Client: The target is a metallophosphoesterase TT1561-like domain-containing protein from Thermus, with this sequence: MRRTVRYILATSNPMGDLEALEKFVRIAPDTGADAIALIGNLMPKTAKSRDYAAFFRILSEAHLPTAYIPGPEDAPIWEYLREAANVELVHPQMRNVHETFTFWRGPYLVAGVGGEITDEGEPEEEEALRYPAWVAEYHLKALWELKDYPKIFLFHTMPYHKGLGEAGSHEVAHLVKTHNPLLVLVAGKGQKHEILGASWVVVPGDLSEGEYSLLDLKARKLETGNVR

The starting minibinder is: NEFLDEVEELARLMFSSIKQFIRYAKSKEMTLDFFEELFDKLIEPVVEKAKIYGVDPEEVKEVLEEKKEEAKKELERILR

In silico complex, binder last:
């Protein structure tokens, strides 16, 4: 019987640095990680389907449950969606959770909304991935049918919290407080974490800077590292 | 029974991915091309699972090709 997910290896913004990604994947066995969480931007805007395919192939070599979302620069979104779907059919433990969800052993409901979550406006997916907060709420509200499961959310946009700096989104903070996830993983430089309401909010680090973190979900403890 | 359960899970993943793609695709042709790509990618894993479970892989492949054409026609109707 496979054990409950406890240790999560996580990072953000690989930005197409396949060498850093290879190093990140290679450390997974040594960390005892039960799962991987990866937050976009996966690629720079110049990337093509073949670049996403190479990215997901490398990520698949971890042979672990893996959840990911795109970042704002993973536009146009169909390149990301196409190649994520292709790798997932071969490696079904890998799952895009942008505007959808999967389960990790625990069980945990793992869900996310990628791109930039904005205050207002309409969704945008061609020049940059941008989604107004009402779109994010729409997708997260659907999870209320599954309310008994502890939730892990992946966002690119950081929620506002004084301990996370001044730049966070009040709308994302509201989403976190409304849905009360166990854990929220967000993109950003500089590994850090805070409590927002009852939720553990973690910035695992920016892989374009070599940063990553190993999360102990039970202890709410963050071990930071750098692949460089 | 385990074979059918595993095939249903792969199919659910494929259709979930297509449903998400429809919201973003710029044309019905993009969606149809993606459908064909994914369905074709699905065939090999299912045929290999058939071999493992002792199900005739050639019969499974023939059924999948028929299901592909049926699903394509349904998708074309929905996208109209």
């Amino acid at each position: 019987m496979r054990r409950t997910v406890r240790y999560i290896l996580a990072t953000s913004n690989p930005m197409g640095d396949l060498e850093a990604l290879e190093k990140f994947v290679r450390i997974a066995p040594d960390t005892g990680a039960d799962a991987i969480a990866l937050i976009g931007n996966l690629m720079p805007k110049t990337a093509k389907s073949r670049d996403y395919a190479a990215f997901f192939r490398i990520l698949s070599e971890a042979h672990l449950p893996t959840a990911y979302i795109p970042g704002p620069e993973d536009a146009p979104i169909w390149e990301y969606l196409r190649e994520a779907a292709n790798v997932e059919l071969v490696h079904p433990q890998m799952r895009n959770v942008h505007e959808t969800f999967t389960f990790w052993r625990g069980p945990y409901l793992v869900a996310g909304v990628g791109g930039e979550i904005t205050d207002e406006g309409e969704p945008e997916e061609e020049e940059a991935l941008r989604y107004p907060a009402w779109v994010a709420e729409y997708h997260l509200k659907a999870l209320w049918e599954l309310k008994d499961y502890p939730k892990i959310f992946l966002f690119h946009t950081m929620p506002y919290h004084k301990g996370l700096g001044e730049a966070g989104s009040h709308e994302v903070a509201h989403l976190v407080k409304t849905h009360n996830p166990l854990l929220v993983l967000v993109a950003g430089k500089g590994q850090k974490h805070e409590i927002l309401g009852a939720s553990w909010v973690v910035v695992p680090g920016d892989l374009s800077e070599g940063e990553y973190s190993l999360l102990d979900l039970k202890a709410r403890k963050l071990e930071t590292g750098n692949v460089r | 029974n385990e074979f059918l359960d595993e095939v249903e899970e792969l199919a659910r993943l494929m259709f979930s991915s297509i449903k998400q793609f429809i919201r973003y695709a710029k044309s019905k042709e993009m969606t149809l091309d993606f459908f064909e790509e994914l369905f074709d990618k699905l065939i090999e894993p299912v045929v290999e699972k058939a071999k493992i479970y002792g199900v005739d892989p050639e019969e499974v492949k023939e059924v999948l090709e028929e299901k592909k054409e049926e699903a394509k026609k349904e998708l074309e109707r929905i996208l109209r």

Consultant: Every structure and effect on binding here is a computer prediction, not a measurement.

Client: How does the E37D variant bind compared with the starting design?

Consultant: It is predicted to bind more tightly, and becomes the parent sequence. In the binder's second helix, E37 pairs with target R82 and hydrogen-bonds to target N86, but lies near the target's negative E83. The shorter aspartate keeps only the salt bridge, so relief from repulsion may help. Elsewhere, binder L10 and L42 reach target L89, and binder Y24 bonds to target Y131.

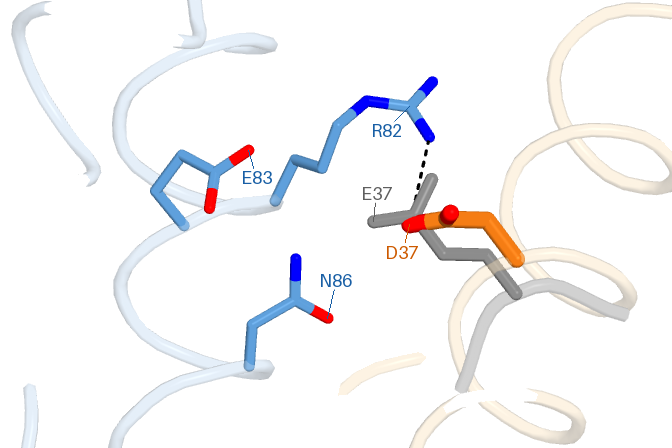
E37D near target R82, E83 and N86, with the old side chain gray, the new orange and target residues blue. The close-ups each come from a single predicted structure, whose polar contacts are dashed; the description keeps to bonds found in a majority of the models.

Client: Which direction does binding move with Y24H?

Consultant: Sharply downward, in the prediction. On the first helix, Y24 rests against the target's I77, L81 and E125 and hydrogen-bonds to its H98, E99 and Y131. With histidine, no reliable complex emerges. In this sequence, the smaller ring may be unable to replace those contacts.

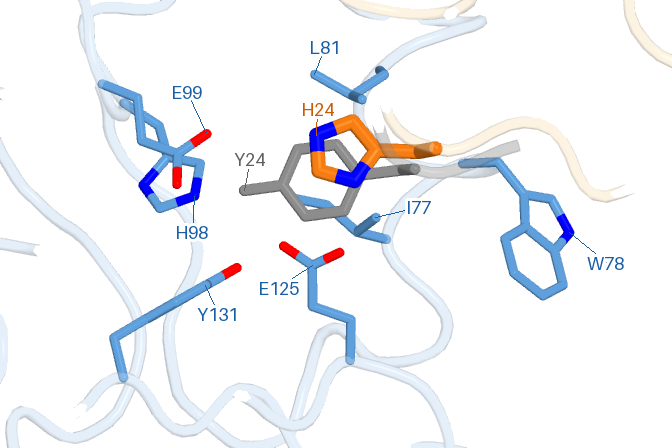
Y24H among target I77, L81, H98, E99, E125 and Y131.

Client: Where does K41S stand relative to the parent sequence?

Consultant: Far behind in predicted binding. K41, on the second helix, lies against target N86. Serine probably cannot reach that far, and the binder's placement becomes uncertain.

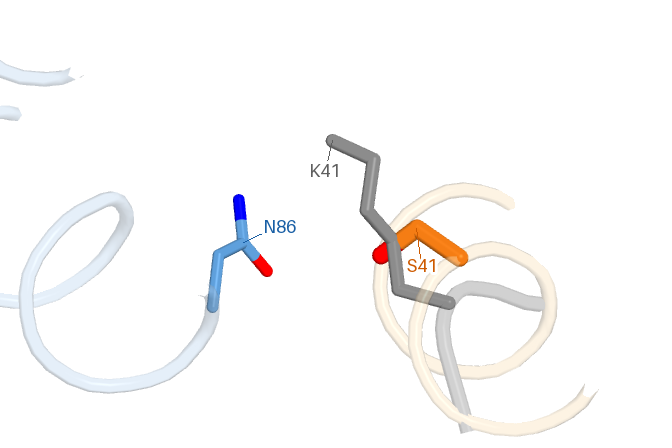
K41S on the parent's pose, beside target N86.

Client: How does the R12W variant bind?

Consultant: More weakly, by prediction. R12 in the first helix has no lasting target contact, and tryptophan only grazes target R95. The contacts don't explain the loss.

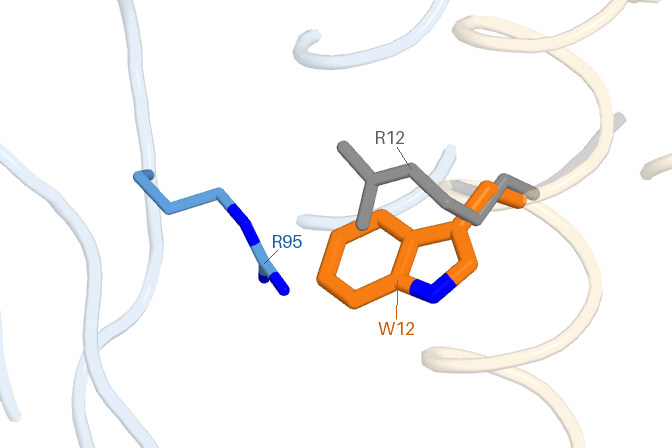
R12W near target R95.

Client: Which way does binding go with L13F, S17D and F21M together?

Consultant: The prediction drops steeply, with no dependable pose. Along the first helix, L13 contacts target L89 and R95, S17 brushes target A85 and E88, and F21 covers target W78 and L81. Aspartate could repel E88, but the three effects cannot be separated.

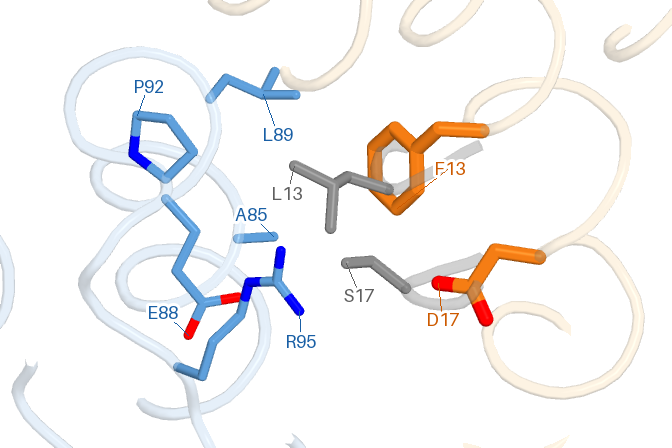
L13F and S17D on the parent's pose, near target A85, E88, L89 and R95.

Client: Where does a variant with Q20H, K26H and K41P stand?

Consultant: Far behind the parent sequence, computationally, and without a settled pose. Binder Q20 hydrogen-bonds to target N96 and the backbone of H98. K26, in a binder loop, touches target W78 and pairs with E126. Histidines may lose those bonds, while proline could distort the second helix where K41 meets target N86.

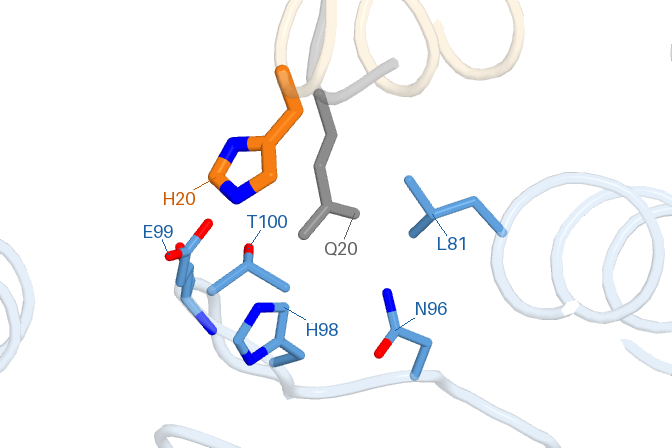
Q20H on the parent's pose, near target L81, N96, H98 and E99.

Client: How does Q20N alone compare?

Consultant: It is predicted to bind much more weakly, with no clear docking position. Asparagine keeps the amide but is one carbon shorter. Glutamine's length seems necessary to lie against target L81 while reaching N96 and H98.

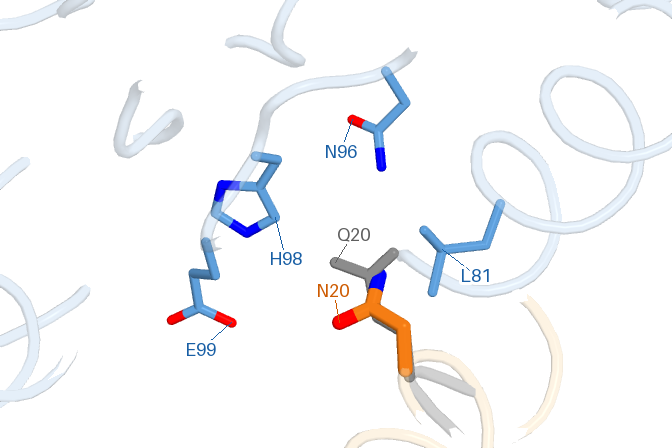
Q20N beside target L81, N96, H98 and E99.

Client: Which direction does binding take with E29Q, A71S and R80Q?

Consultant: Steeply downward in the model, which cannot place the binder reliably. These positions, in the second helix, third helix and tail, make no persistent target contacts, so the interface offers no explanation.

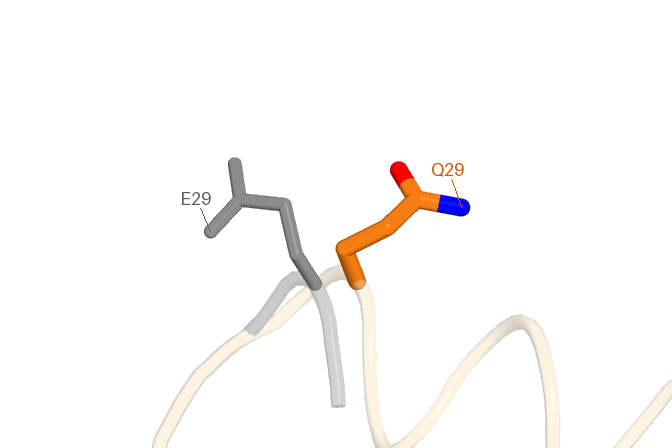
E29Q, with no target residue close enough to draw.

Client: Where does M30I stand?

Consultant: Far behind, as predicted binding goes, with its pose in doubt. M30, early in the second helix, leans on target W78. Flexible methionine may fit that ring in a way branched isoleucine cannot.

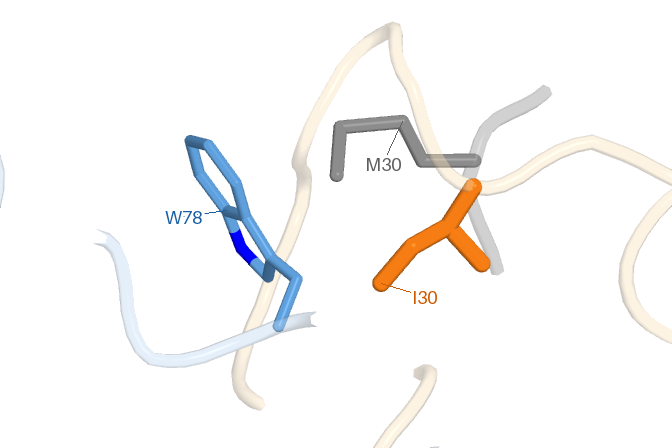
M30I on the parent's pose, beside target W78.

Client: How does the variant combining F21L, K26M and D37W bind?

Consultant: Much more weakly, the prediction says, and no trustworthy complex forms. It removes an aromatic ring from beside target W78 and L81, along with the charges that pair with target E126 and R82. Any of these could contribute.

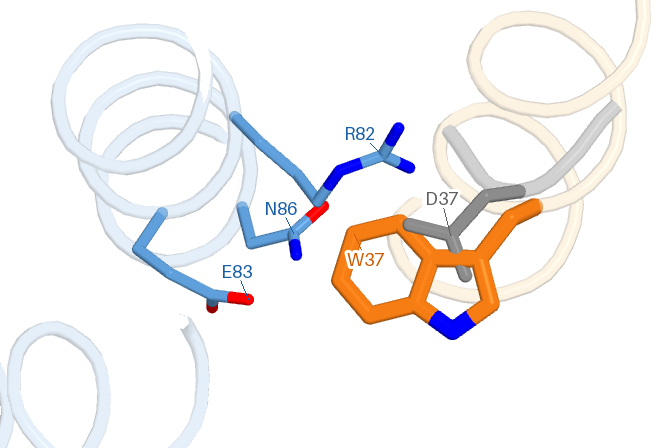
D37W on the parent's pose, near target R82, E83 and N86.

Client: Which way does I22R move binding?

Consultant: Upward, in the prediction, making this the new parent sequence. Neither residue at this first-helix position holds a target contact, and binder D37 even loses its salt bridge to target R82. The contacts leave the gain unexplained.

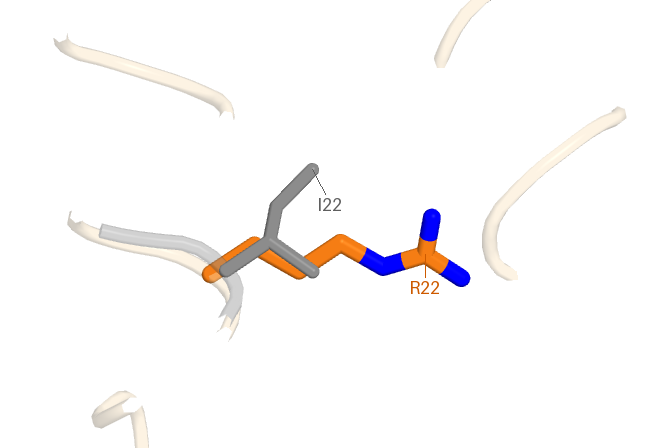
I22R, with no target residue close enough to draw.

Client: Where does L38N stand against that parent sequence?

Consultant: Far behind in the calculation, with no convincing pose. From the second helix, L38 nestles against target A85, N86 and L89. A polar amide probably suits this largely nonpolar patch poorly.

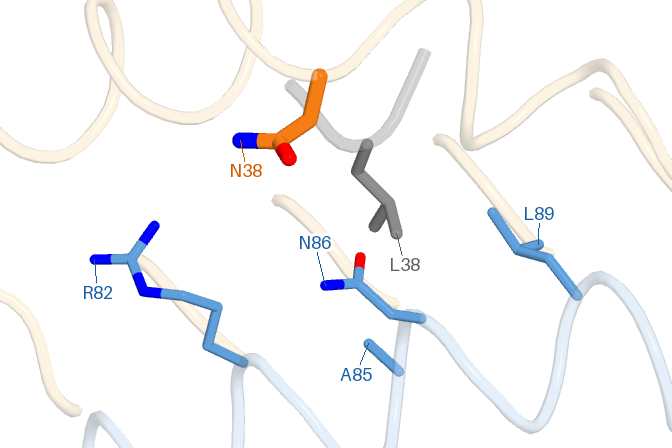
L38N on the parent's pose, near target A85, N86 and L89.

Client: How does a variant with A11L, S17R and Y24H bind?

Consultant: It is predicted to bind more tightly, and all three substitutions enter the parent sequence. Position 11 stays off the target. Where S17 only skimmed target A85, arginine packs against it, pairs with E88 and hydrogen-bonds to the N96 backbone, despite the target's positive R95 nearby. Binder H24 keeps tyrosine's packing on target I77 and L81 and bonds to E99 and E125, giving up bonds to H98 and Y131. Binder D37 regains target R82.

Y24H alone fared badly earlier, so its effect evidently depends on the surrounding sequence. Binder R17 may compensate, though no variant isolates it.

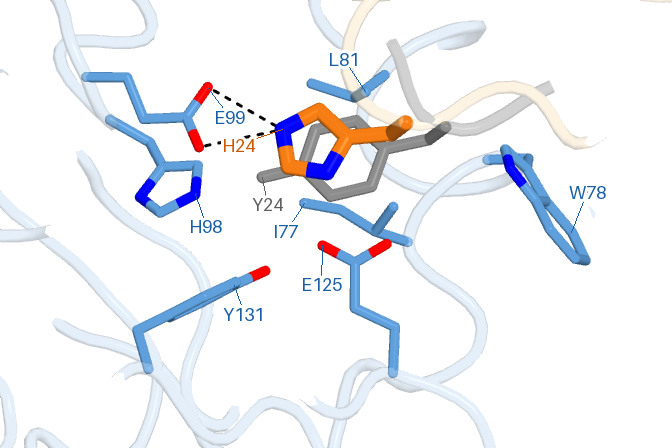
Y24H among target I77, W78, L81, E99 and E125.

Client: Which direction does binding move with K26M alone?

Consultant: Sharply downward, by prediction. The loop lysine lies against target W78 and forms a salt bridge with E126, and methionine maintains neither contact. Its length is similar, which suggests that the charge holds this side chain in place.

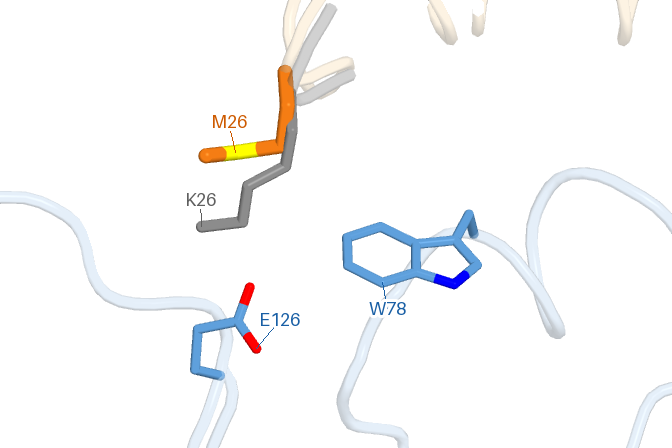
K26M near target W78 and E126.

Client: Where does P45V stand?

Consultant: Ahead in predicted binding, so it is carried forward. Both residues only graze target L89 and V90. Binder K41 shifts from target N86 to L89, which binder L42 stops touching. Removing proline may let the second helix settle differently.

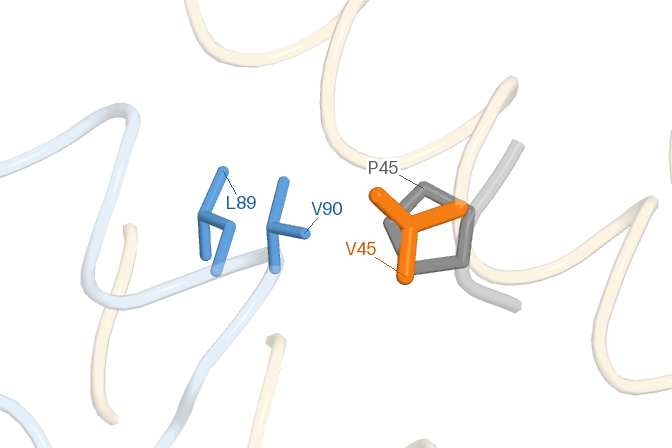
P45V near target L89 and V90.

Client: How does the variant with L10V, L13F and F34P bind?

Consultant: Far more weakly in the model, with no secure placement. Binder L10 contacts target L89, L13 contacts target E88 and R95, and F34 covers target R82 and A85. Valine is shorter, phenylalanine bulkier, and proline could kink the second helix, but their individual effects are unknown.

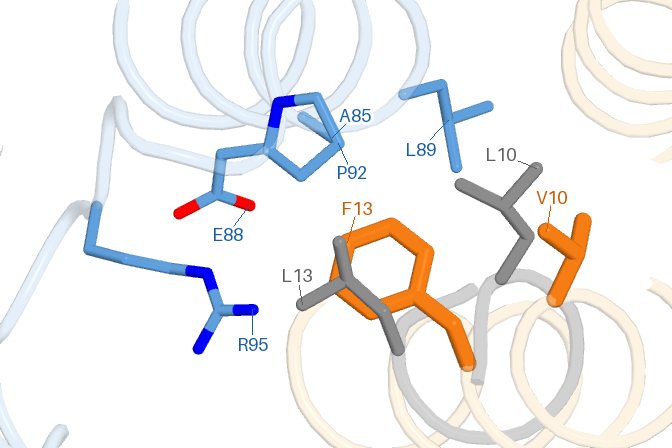
L10V and L13F on the parent's pose, near target E88, L89 and R95.

Client: Which way does binding move with H24E?

Consultant: It is predicted to stay about flat, and the parent sequence keeps histidine. Glutamate retains the packing on target I77 and L81 and a backbone-mediated hydrogen bond with W78. It loses the bonds to target E99 and E125 and brings a like charge near E99, which binder Q20 also releases. Those bonds seem dispensable here.

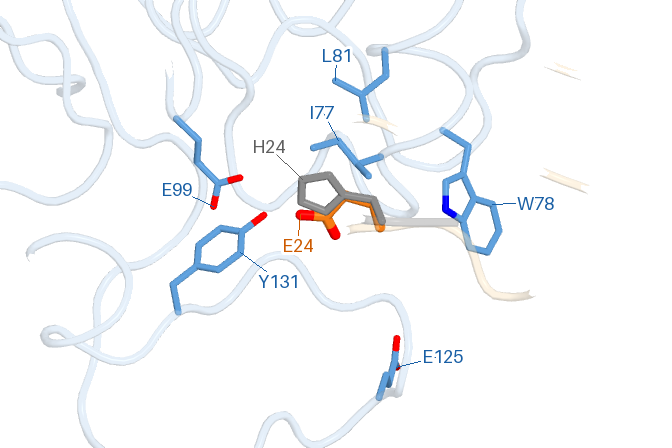
H24E among target I77, W78, L81, E99 and E125.

Client: Which design is best overall?

Consultant: The one carrying A11L, S17R, I22R, Y24H, E37D and P45V. It has a confidently modelled interface and is predicted to bind far better than the start: NEFLDEVEELLRLMFSRIKQFRRHAKSKEMTLDFFEDLFDKLIEVVVEKAKIYGVDPEEVKEVLEEKKEEAKKELERILR

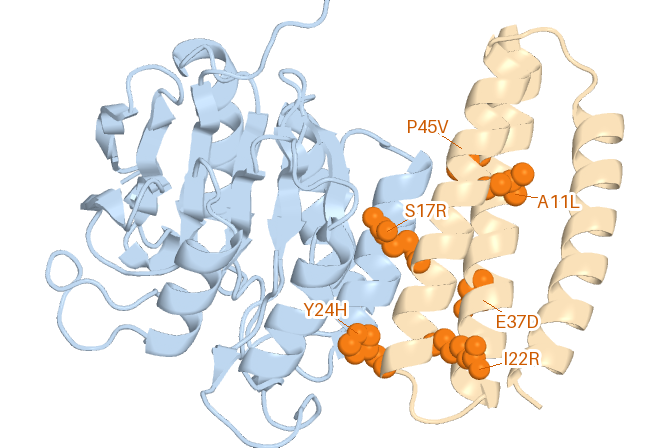
The final complex, target pale blue and binder pale orange, with changed side chains as orange spheres.

Client: What does this target want from a binder?

Consultant: The predictions favor nonpolar cover along the target's helical face: binder F21 and M30 on W78, F34 on R82 and A85, and L10 and L38 on L89. Around that, they favor long polar side chains, with binder Q20 reaching target N96 and H98, K26 pairing with target E126, and K41 lying beside target N86 or L89. The best design also sets binder R17 against target E88, R23 against target E99, and the short D37 against target R82. Binder position 24 packs on target I77 and L81, accepting histidine or glutamate in the later designs.

The predictions argue against shortening binder Q20 or K41, neutralizing K26, branching M30 or making L38 polar. Proline in the second helix also looks unfavorable, though it is only ever introduced alongside other substitutions.